# Shaping a nanobody against a Fis family regulator

The target was a Fis family transcriptional regulator from Burkholderiaceae. Its site was mostly helical, with hydrophobic side chains, histidines and glutamates bordered by loops.

Target sequence: MDQASVREQSLTSHLALAACRDGHGNGHLFNELMRTVYLAWFLQQDGYGNEPVGRFKAAEYAVEAALELAHAANEWVLAEDAVPVFKSLLALHDAQLATVPQHKIVSADRRLRQFLAGTASSPVPDADPDGMS

Starting nanobody: EVQLVESGGGLVQAGGSLRLSCAASGRTSSTLNMGWFRQAPGKERTFVARIWLLTNYKYYADSVKGRFTISRDNAKNTVYLQMNSLKPEDTAIYYCAAQASSDNFDEYDYWGQGTQVTVSS

Computed backbone of the complex, before any changes:
Amino acid sequence: MDQASVREQSLTSHLALAACRDGHGNGHLFNELMRTVYLAWFLQQDGYGNEPVGRFKAAEYAVEAALELAHAANEWVLAEDAVPVFKSLLALHDAQLATVPQHKIVSADRRLRQFLAGTASSPVPDADPDGMS
Amino acid sequence: EVQLVESGGGLVQAGGSLRLSCAASGRTSSTLNMGWFRQAPGKERTFVARIWLLTNYKYYADSVKGRFTISRDNAKNTVYLQMNSLKPEDTAIYYCAAQASSDNFDEYDYWGQGTQVTVSS
Repeated sequence: MDQASVREQSLTSHLALAACRDGHGNGHLFNELMRTVYLAWFLQQDGYGNEPVGRFKAAEYAVEAALELAHAANEWVLAEDAVPVFKSLLALHDAQLATVPQHKIVSADRRLRQFLAGTASSPVPDADPDGMS
Repeated sequence: EVQLVESGGGLVQAGGSLRLSCAASGRTSSTLNMGWFRQAPGKERTFVARIWLLTNYKYYADSVKGRFTISRDNAKNTVYLQMNSLKPEDTAIYYCAAQASSDNFDEYDYWGQGTQVTVSS
């Protein structure tokens, strides 16, 4: 991916995090954060990154909590302890966009679209240490 | 810009099952979630179920939890509501709705025309 496109995608994701942290979040901004998290996951599955699976699950749980609160109280709140989780995953994705071959990025996007076309609740496995895959 | 068409309503005996479908067309790419609402005669429209389209997160009203299941097929731009163990109090017009705005979670931008579900005792 060319450098201008990488900078634009990175800026979009980091601005979304800043807004969600500062109380200016909304559903579209949480969508942007989760889109980035899932793309980073698929690229890591291809060997581009080594973040613990639990960090991806923590990001999912934080967005699910935000969806619960938005339903119950019409508030879009990102928990403070989730901010470092998203910072680390956005940094991972910045590195991926800068170094990963374009066809791998296209493949990750295709896998996201395939997940969304299916019925699974998450592309990320549980972080449960009992070893169930 | 998004059009929603419900189908699958009808008359069913208590304890029976129905599956509702909601086909979406138009500019669906910015849609955050889709859901089902229902309105019984003389009552306000109430929430039934919602599915968040990016994460597949599902949320149900307490009155239907365990009996109704929301699902989707994004290839067909269609959301389903499987209704099992139907009761007479489930009788209502069922509306499909789609939210593209996130300014107010209670405000849905697009609505279908509704499909009647009648559960006889």

Everything said here about structure and binding was computed, not measured. Numbering runs sequentially along each chain, not by an antibody scheme. Substituted residues are always the nanobody's, and the partners they touch are the target's.

## CDR2 and the target helices

The first variant combined S30→N in CDR1, Y57→R in CDR2 and N104→T in CDR3. S30 had grazed H28, and N104 had grazed N74, while Y57 lay against E64, L67 and E68, hydrogen-bonding to E68. The substitutions were expected to reduce affinity. No reliable pose emerged, but arginine may have been a poor replacement for the ring, despite the nearby glutamates.

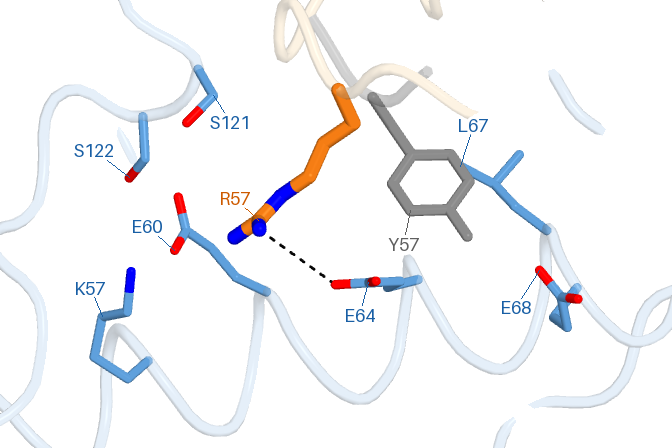
Y57→R near target E64, L67 and E68, with the old side chain gray, the new one orange and target residues blue. Dashes in these pictures mark polar contacts in a single prediction; the text goes by what most predictions agree on, which may be fewer bonds.

Next came L54→T and Y59→F. L54 had rested on N31, M34 and L116, and Y59 on E68 and H71. Predicted affinity fell. The pose was again uncertain; perhaps threonine was too short and polar for that largely hydrophobic patch.

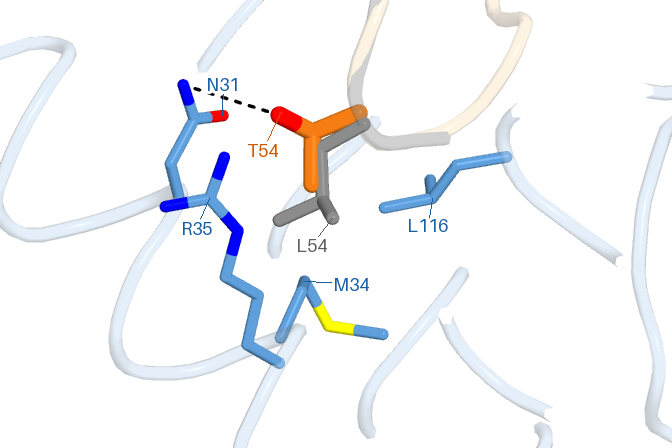
L54→T beside target N31, M34, R35 and L116.

## Around target G27 and H28

S102→G and D106→N altered CDR3, where S102 had brushed N26, G27 and H28 and D106 had no steady partner. The pair was expected to enhance affinity and became the baseline. G102 formed a backbone-to-backbone hydrogen bond with G27, and N106 lightly touched H71 and N74. Lacking a side chain, glycine plausibly let the loop approach more closely.

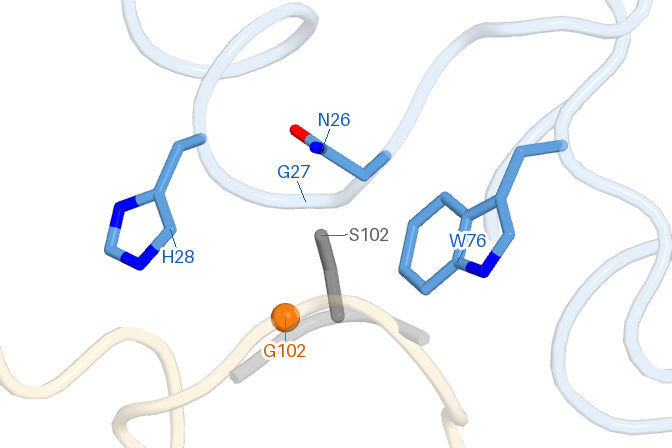
S102→G with target N26, G27, H28 and W76.

On that baseline came L53→E, A100→D and N106→A. L53 had skimmed L116, A100's backbone had bonded to H28, and N106 had brushed H71 and N74. Reduced affinity was expected. D100 kept the bond to H28, but neighboring S101 lost its own, suggesting a disturbed loop.

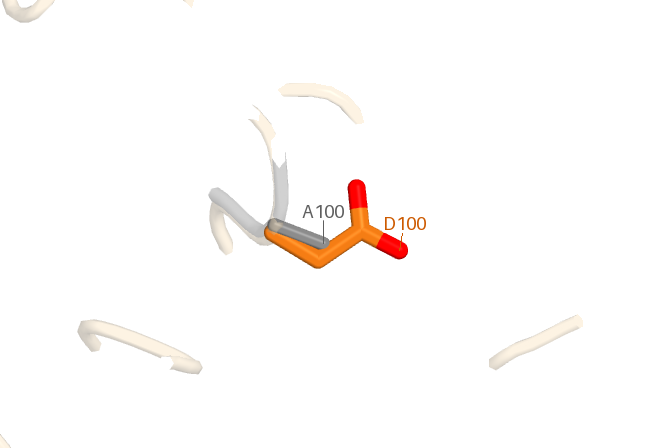
A100→D, with no target residue close enough to be drawn.

Another variant carried R50→S, G102→P and D103→Y, replacing residues hydrogen-bonded to H71, G27 and N26, respectively. It was predicted to reduce affinity. P102 kept the G27 bond and Y103's backbone reached N74 and W76, but S50 disengaged, and nanobody A100 and S101 lost their bonds to H28. Those losses apparently outweighed the gains.

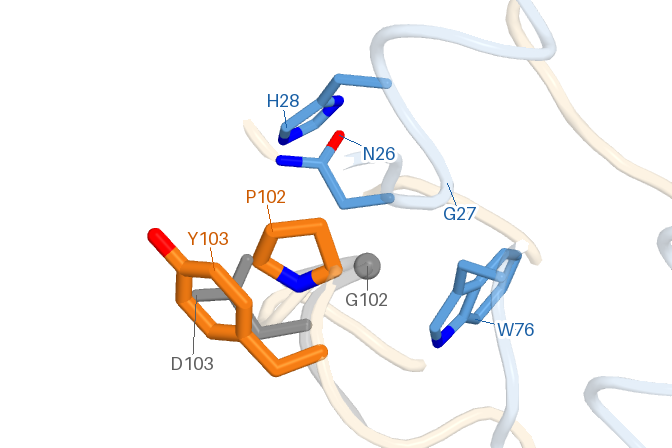
G102→P and D103→Y near target N26, G27, H28 and W76.

What about L32→Y, D103→L and N104→A? L32 in CDR1 had packed against G27 and H28, while D103 bonded to N26 and N104 to N74. Expected affinity dropped sharply. Y32 kept its partners, but L103 and A104 made only glancing contact, and nanobody residues 100 to 102 lost their backbone bonds to G27 and H28. Extra bulk or missing polar anchors could have displaced CDR3.

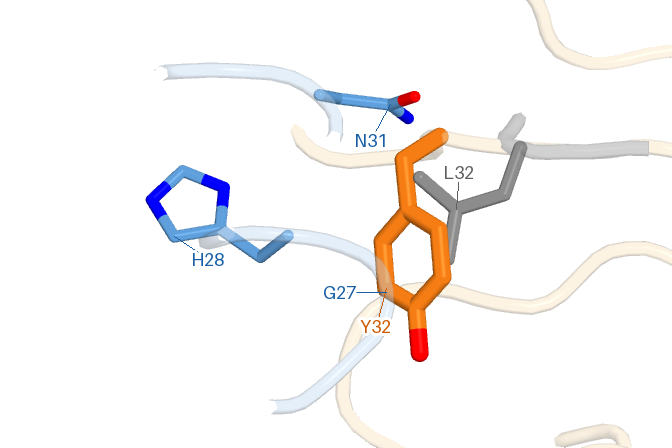
L32→Y against target G27, H28 and N31.

## From target M34 across to W76

L54→K, N56→L and S101→D were tried together. L54 had contacted N31, M34, Y38 and L116, N56 had touched S121, and S101's backbone had bonded to H28. A large reduction in affinity was predicted. Without a trustworthy pose, the cost of putting charge in leucine's hydrophobic seat remained a guess.

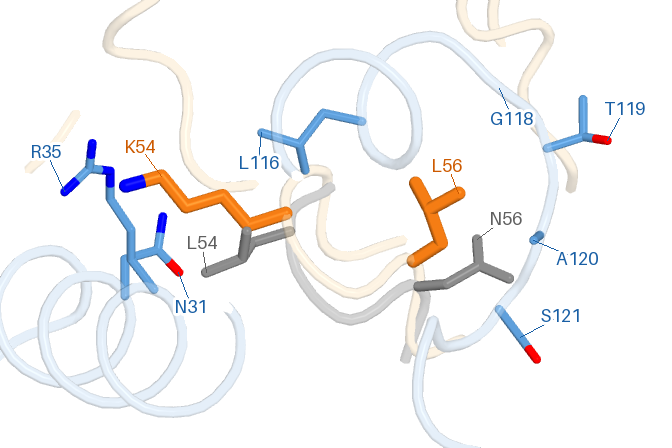
L54→K and N56→L laid onto the earlier design's pose, near target N31, L116, A120 and S121.

Then came N33→F, T55→S and F105→A. N33 in CDR1 had lacked a steady contact, T55 had touched M34, and F105 in CDR3 had covered A70, H71 and W76. This set was expected to enhance affinity and was carried forward. F33 reached L67, S55 brushed Y38 and S121, and A105 retained A70, W76 and a backbone bond to N74. Nanobody W52 traded G27 and W76 for M34. Adding one ring while removing another may have improved the overall fit.

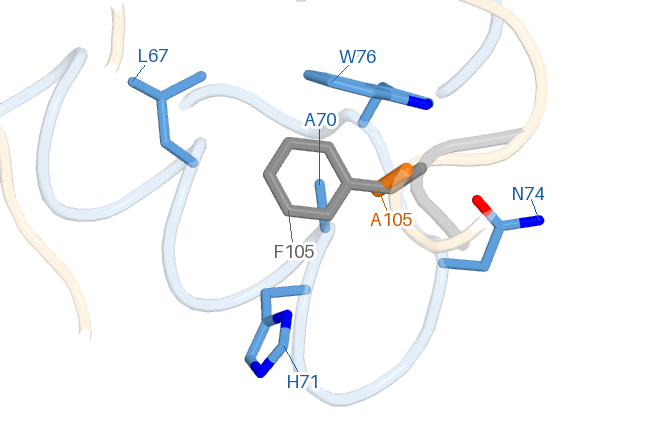
F105→A among target L67, A70, H71, N74 and W76.

Y57→S was paired with G102→A. The tyrosine had lain on E64 and L67, and the glycine backbone had bonded to G27 and W76. Modelled affinity was greatly reduced. A102 kept the G27 bond, but S57 scarcely reached E64, and nanobody F47 and Y59 left H71, hinting at a wider shift.

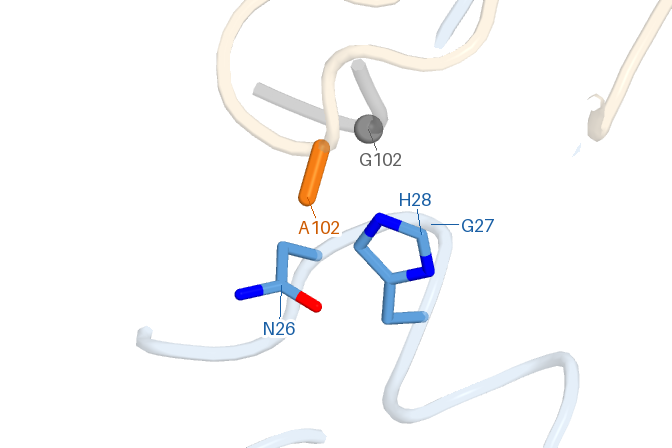
G102→A beside target N26, G27 and H28.

Y57→F and G102→S revisited those same contacts, together with A105→F at the position facing A70 and W76. The combination was expected to reduce affinity substantially. F57 preserved its packing, but S102 lost both backbone bonds, F105 touched only W76, and nanobody N106 lost the hydrogen bonds it had by then formed with H71. Crowding in CDR3 seemed a likely cause.

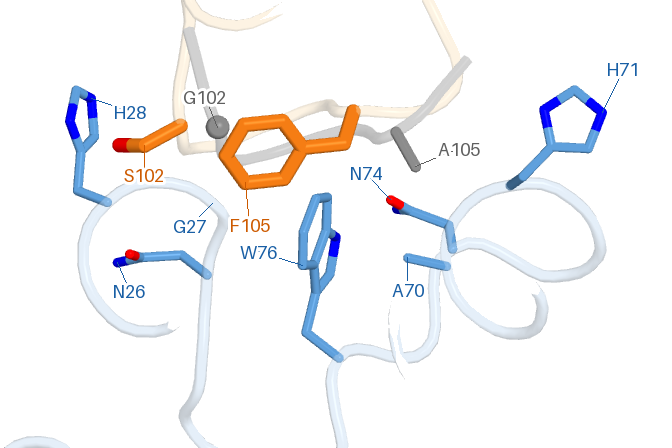
A105→F and G102→S with target N26, G27, H28, A70, H71 and W76.

## Around target H71

The next variant combined A105→F with N106→D. A105 had sat against A70 and W76, and N106 had bonded to both the backbone and side chain of H71. The expected loss of affinity was large. F105 packed against A70, H71 and W76, yet D106 found no steady partner. Aspartate lacks asparagine's hydrogen-bond donor, which may have mattered here.

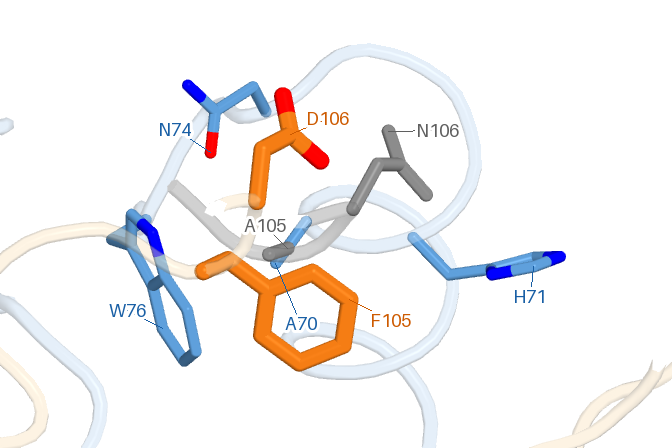
A105→F and N106→D near target A70, H71, N74 and W76.

Y59→L and A100→V followed. Y59 had leaned on H71, and A100 had bonded to H28 through its backbone. Enhanced affinity was predicted, making this the baseline. L59 and V100 kept the same partners, so the contacts did not explain the gain.

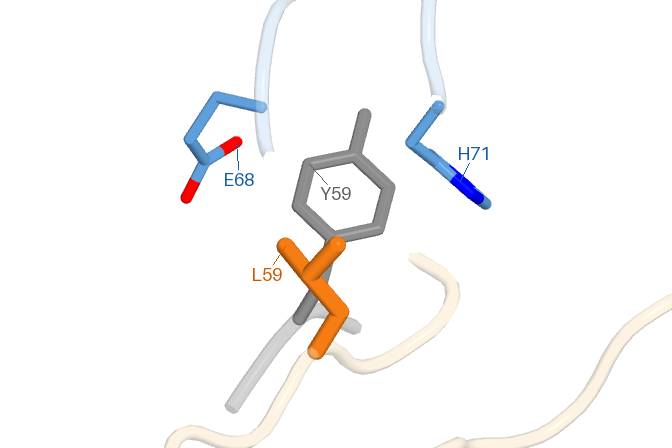
Y59→L beside target E68 and H71.

V100→A, A105→F and N106→D then changed the residues holding H28, the A70 and W76 patch, and H71, respectively. Together they were expected to reduce affinity sharply. A100 kept its bond, but F105 lost the packing, D106 merely grazed H71, and nanobody G102 and D103 lost their bonds to W76. The pattern again suggested trouble at 105 and 106.

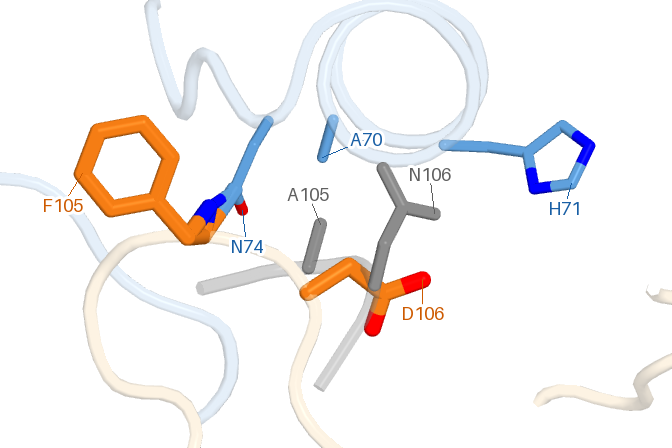
A105→F and N106→D near target A70, H71 and N74, with the old binder laid onto the new pose.

Another variant brought N56→S, L59→V and G102→W. N56 had engaged A120 and S121, L59 had touched H71, and G102 had bonded to G27 and W76. Computed affinity fell steeply. S56 kept its contacts and W102 spread over N26, G27 and H28, but nanobody V59 and F47 lost H71, and V100 lost its H28 bond. Valine at 59 may have been too short, or tryptophan too bulky.

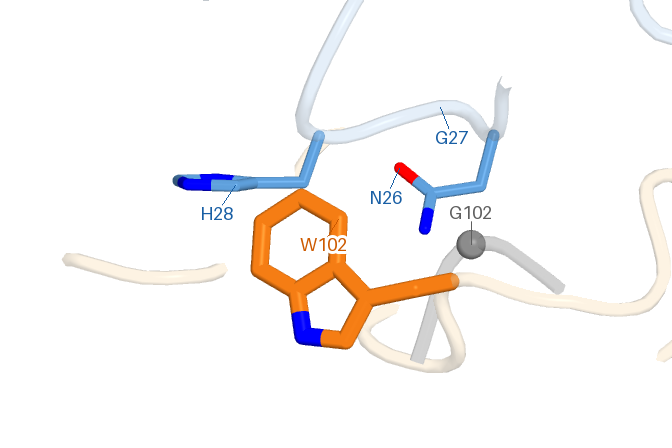
G102→W against target N26, G27 and H28.

## The acidic patch and neighboring surfaces

S55→H and Y57→D replaced a serine resting on Y38 and a tyrosine spanning E64, L67 and E68. The pair was expected to reduce affinity. H55 made hydrogen bonds to Y38, E60 and E64, but D57 lost E68 and placed negative charge near E64. Repulsion plausibly outweighed the new bonds.

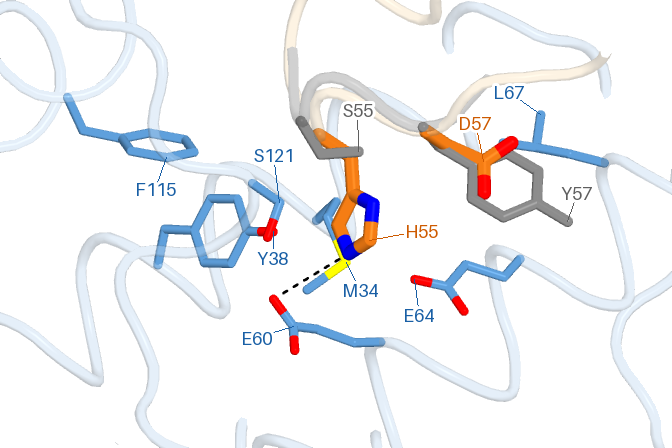
S55→H and Y57→D among target Y38, E60, E64 and L67.

With L59→Y and A105→F, rings replaced the leucine on H71 and the alanine on A70 and W76. Lower affinity was predicted. Both rings met H71, but position 105 gave up its former contacts, and nanobody G102 lost its W76 bond. Even with N106 retained, phenylalanine seemed to fit this loop poorly, although Y59 may have contributed.

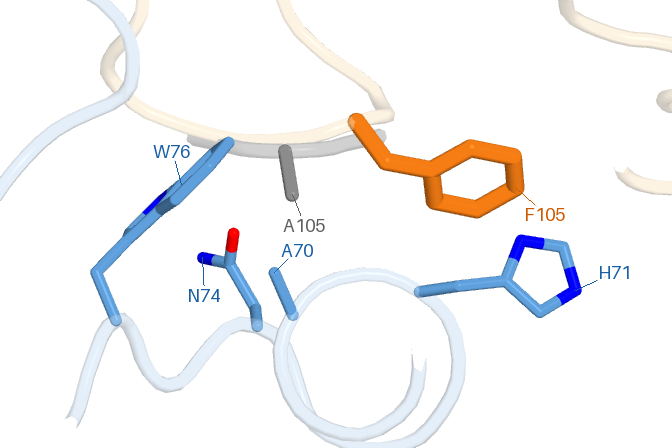
A105→F beside target A70, H71, N74 and W76.

F33→Y and L54→W enlarged two side chains. F33 had touched L67 and W76, while L54 had nestled among N31, M34, R35 and L116. This variant was expected to reduce affinity greatly. Y33 had no steady contact, W54 kept only N31 and L116, and nanobody W52 lost its N31 bond and M34 packing. Perhaps there was no room for the added hydroxyl or the indole.

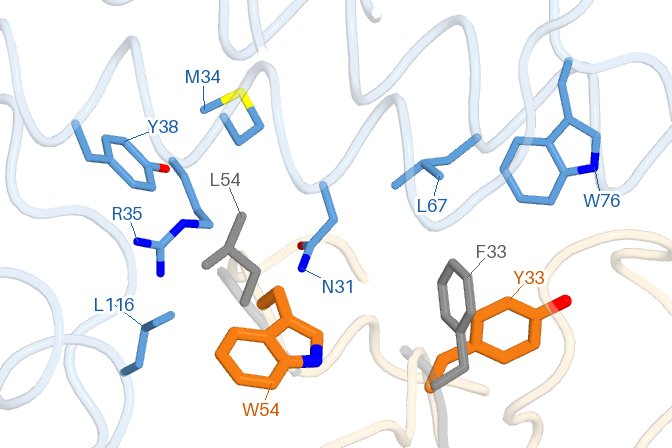
L54→W and F33→Y with target N31, M34, R35, L67, W76 and L116.

## The whole interface

The best design carried N33→F, T55→S, Y59→L, A100→V, S102→G, F105→A and D106→N. Together, these were expected to enhance affinity greatly over the start, and the interface was modelled with confidence.

Final sequence: EVQLVESGGGLVQAGGSLRLSCAASGRTSSTLFMGWFRQAPGKERTFVARIWLLSNYKLYADSVKGRFTISRDNAKNTVYLQMNSLKPEDTAIYYCAAQVSGDNANEYDYWGQGTQVTVSS

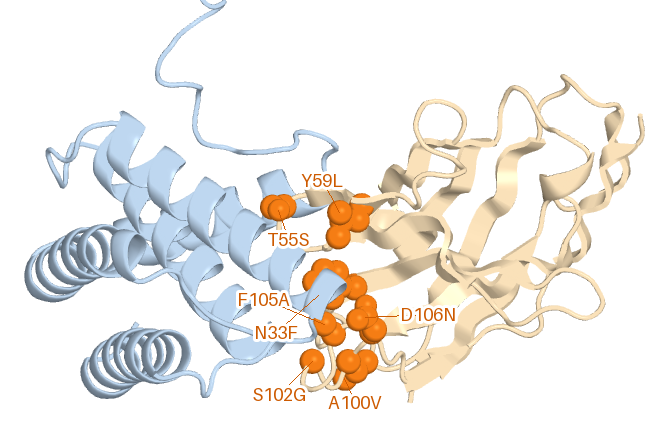
The final complex, with the target pale blue, the binder pale orange and side chains that differ from the start as orange spheres.

What did this target want? Substitutions always came in groups, so individual preferences remained inferences. The predictions favored a hydrophobic center of nanobody L32, F33, W52 and L54 over target N31, M34, L67 and L116, with Y57 along the acidic patch. Nanobody F47, R50 and L59 surrounded target H71, to which the neutral amide residue N106 hydrogen-bonded. At the edge, nanobody N56 and framework R72 and N74 held the target backbone at A120 and L116.

In CDR3, the predictions favored glycine at 102 and alanine at 105, with the loop's backbone bonding to target G27, H28, N74 and W76. They disfavored variants with larger side chains at those two positions, aspartate at 106, a charged residue at 57, or a polar, charged or oversized replacement for L54.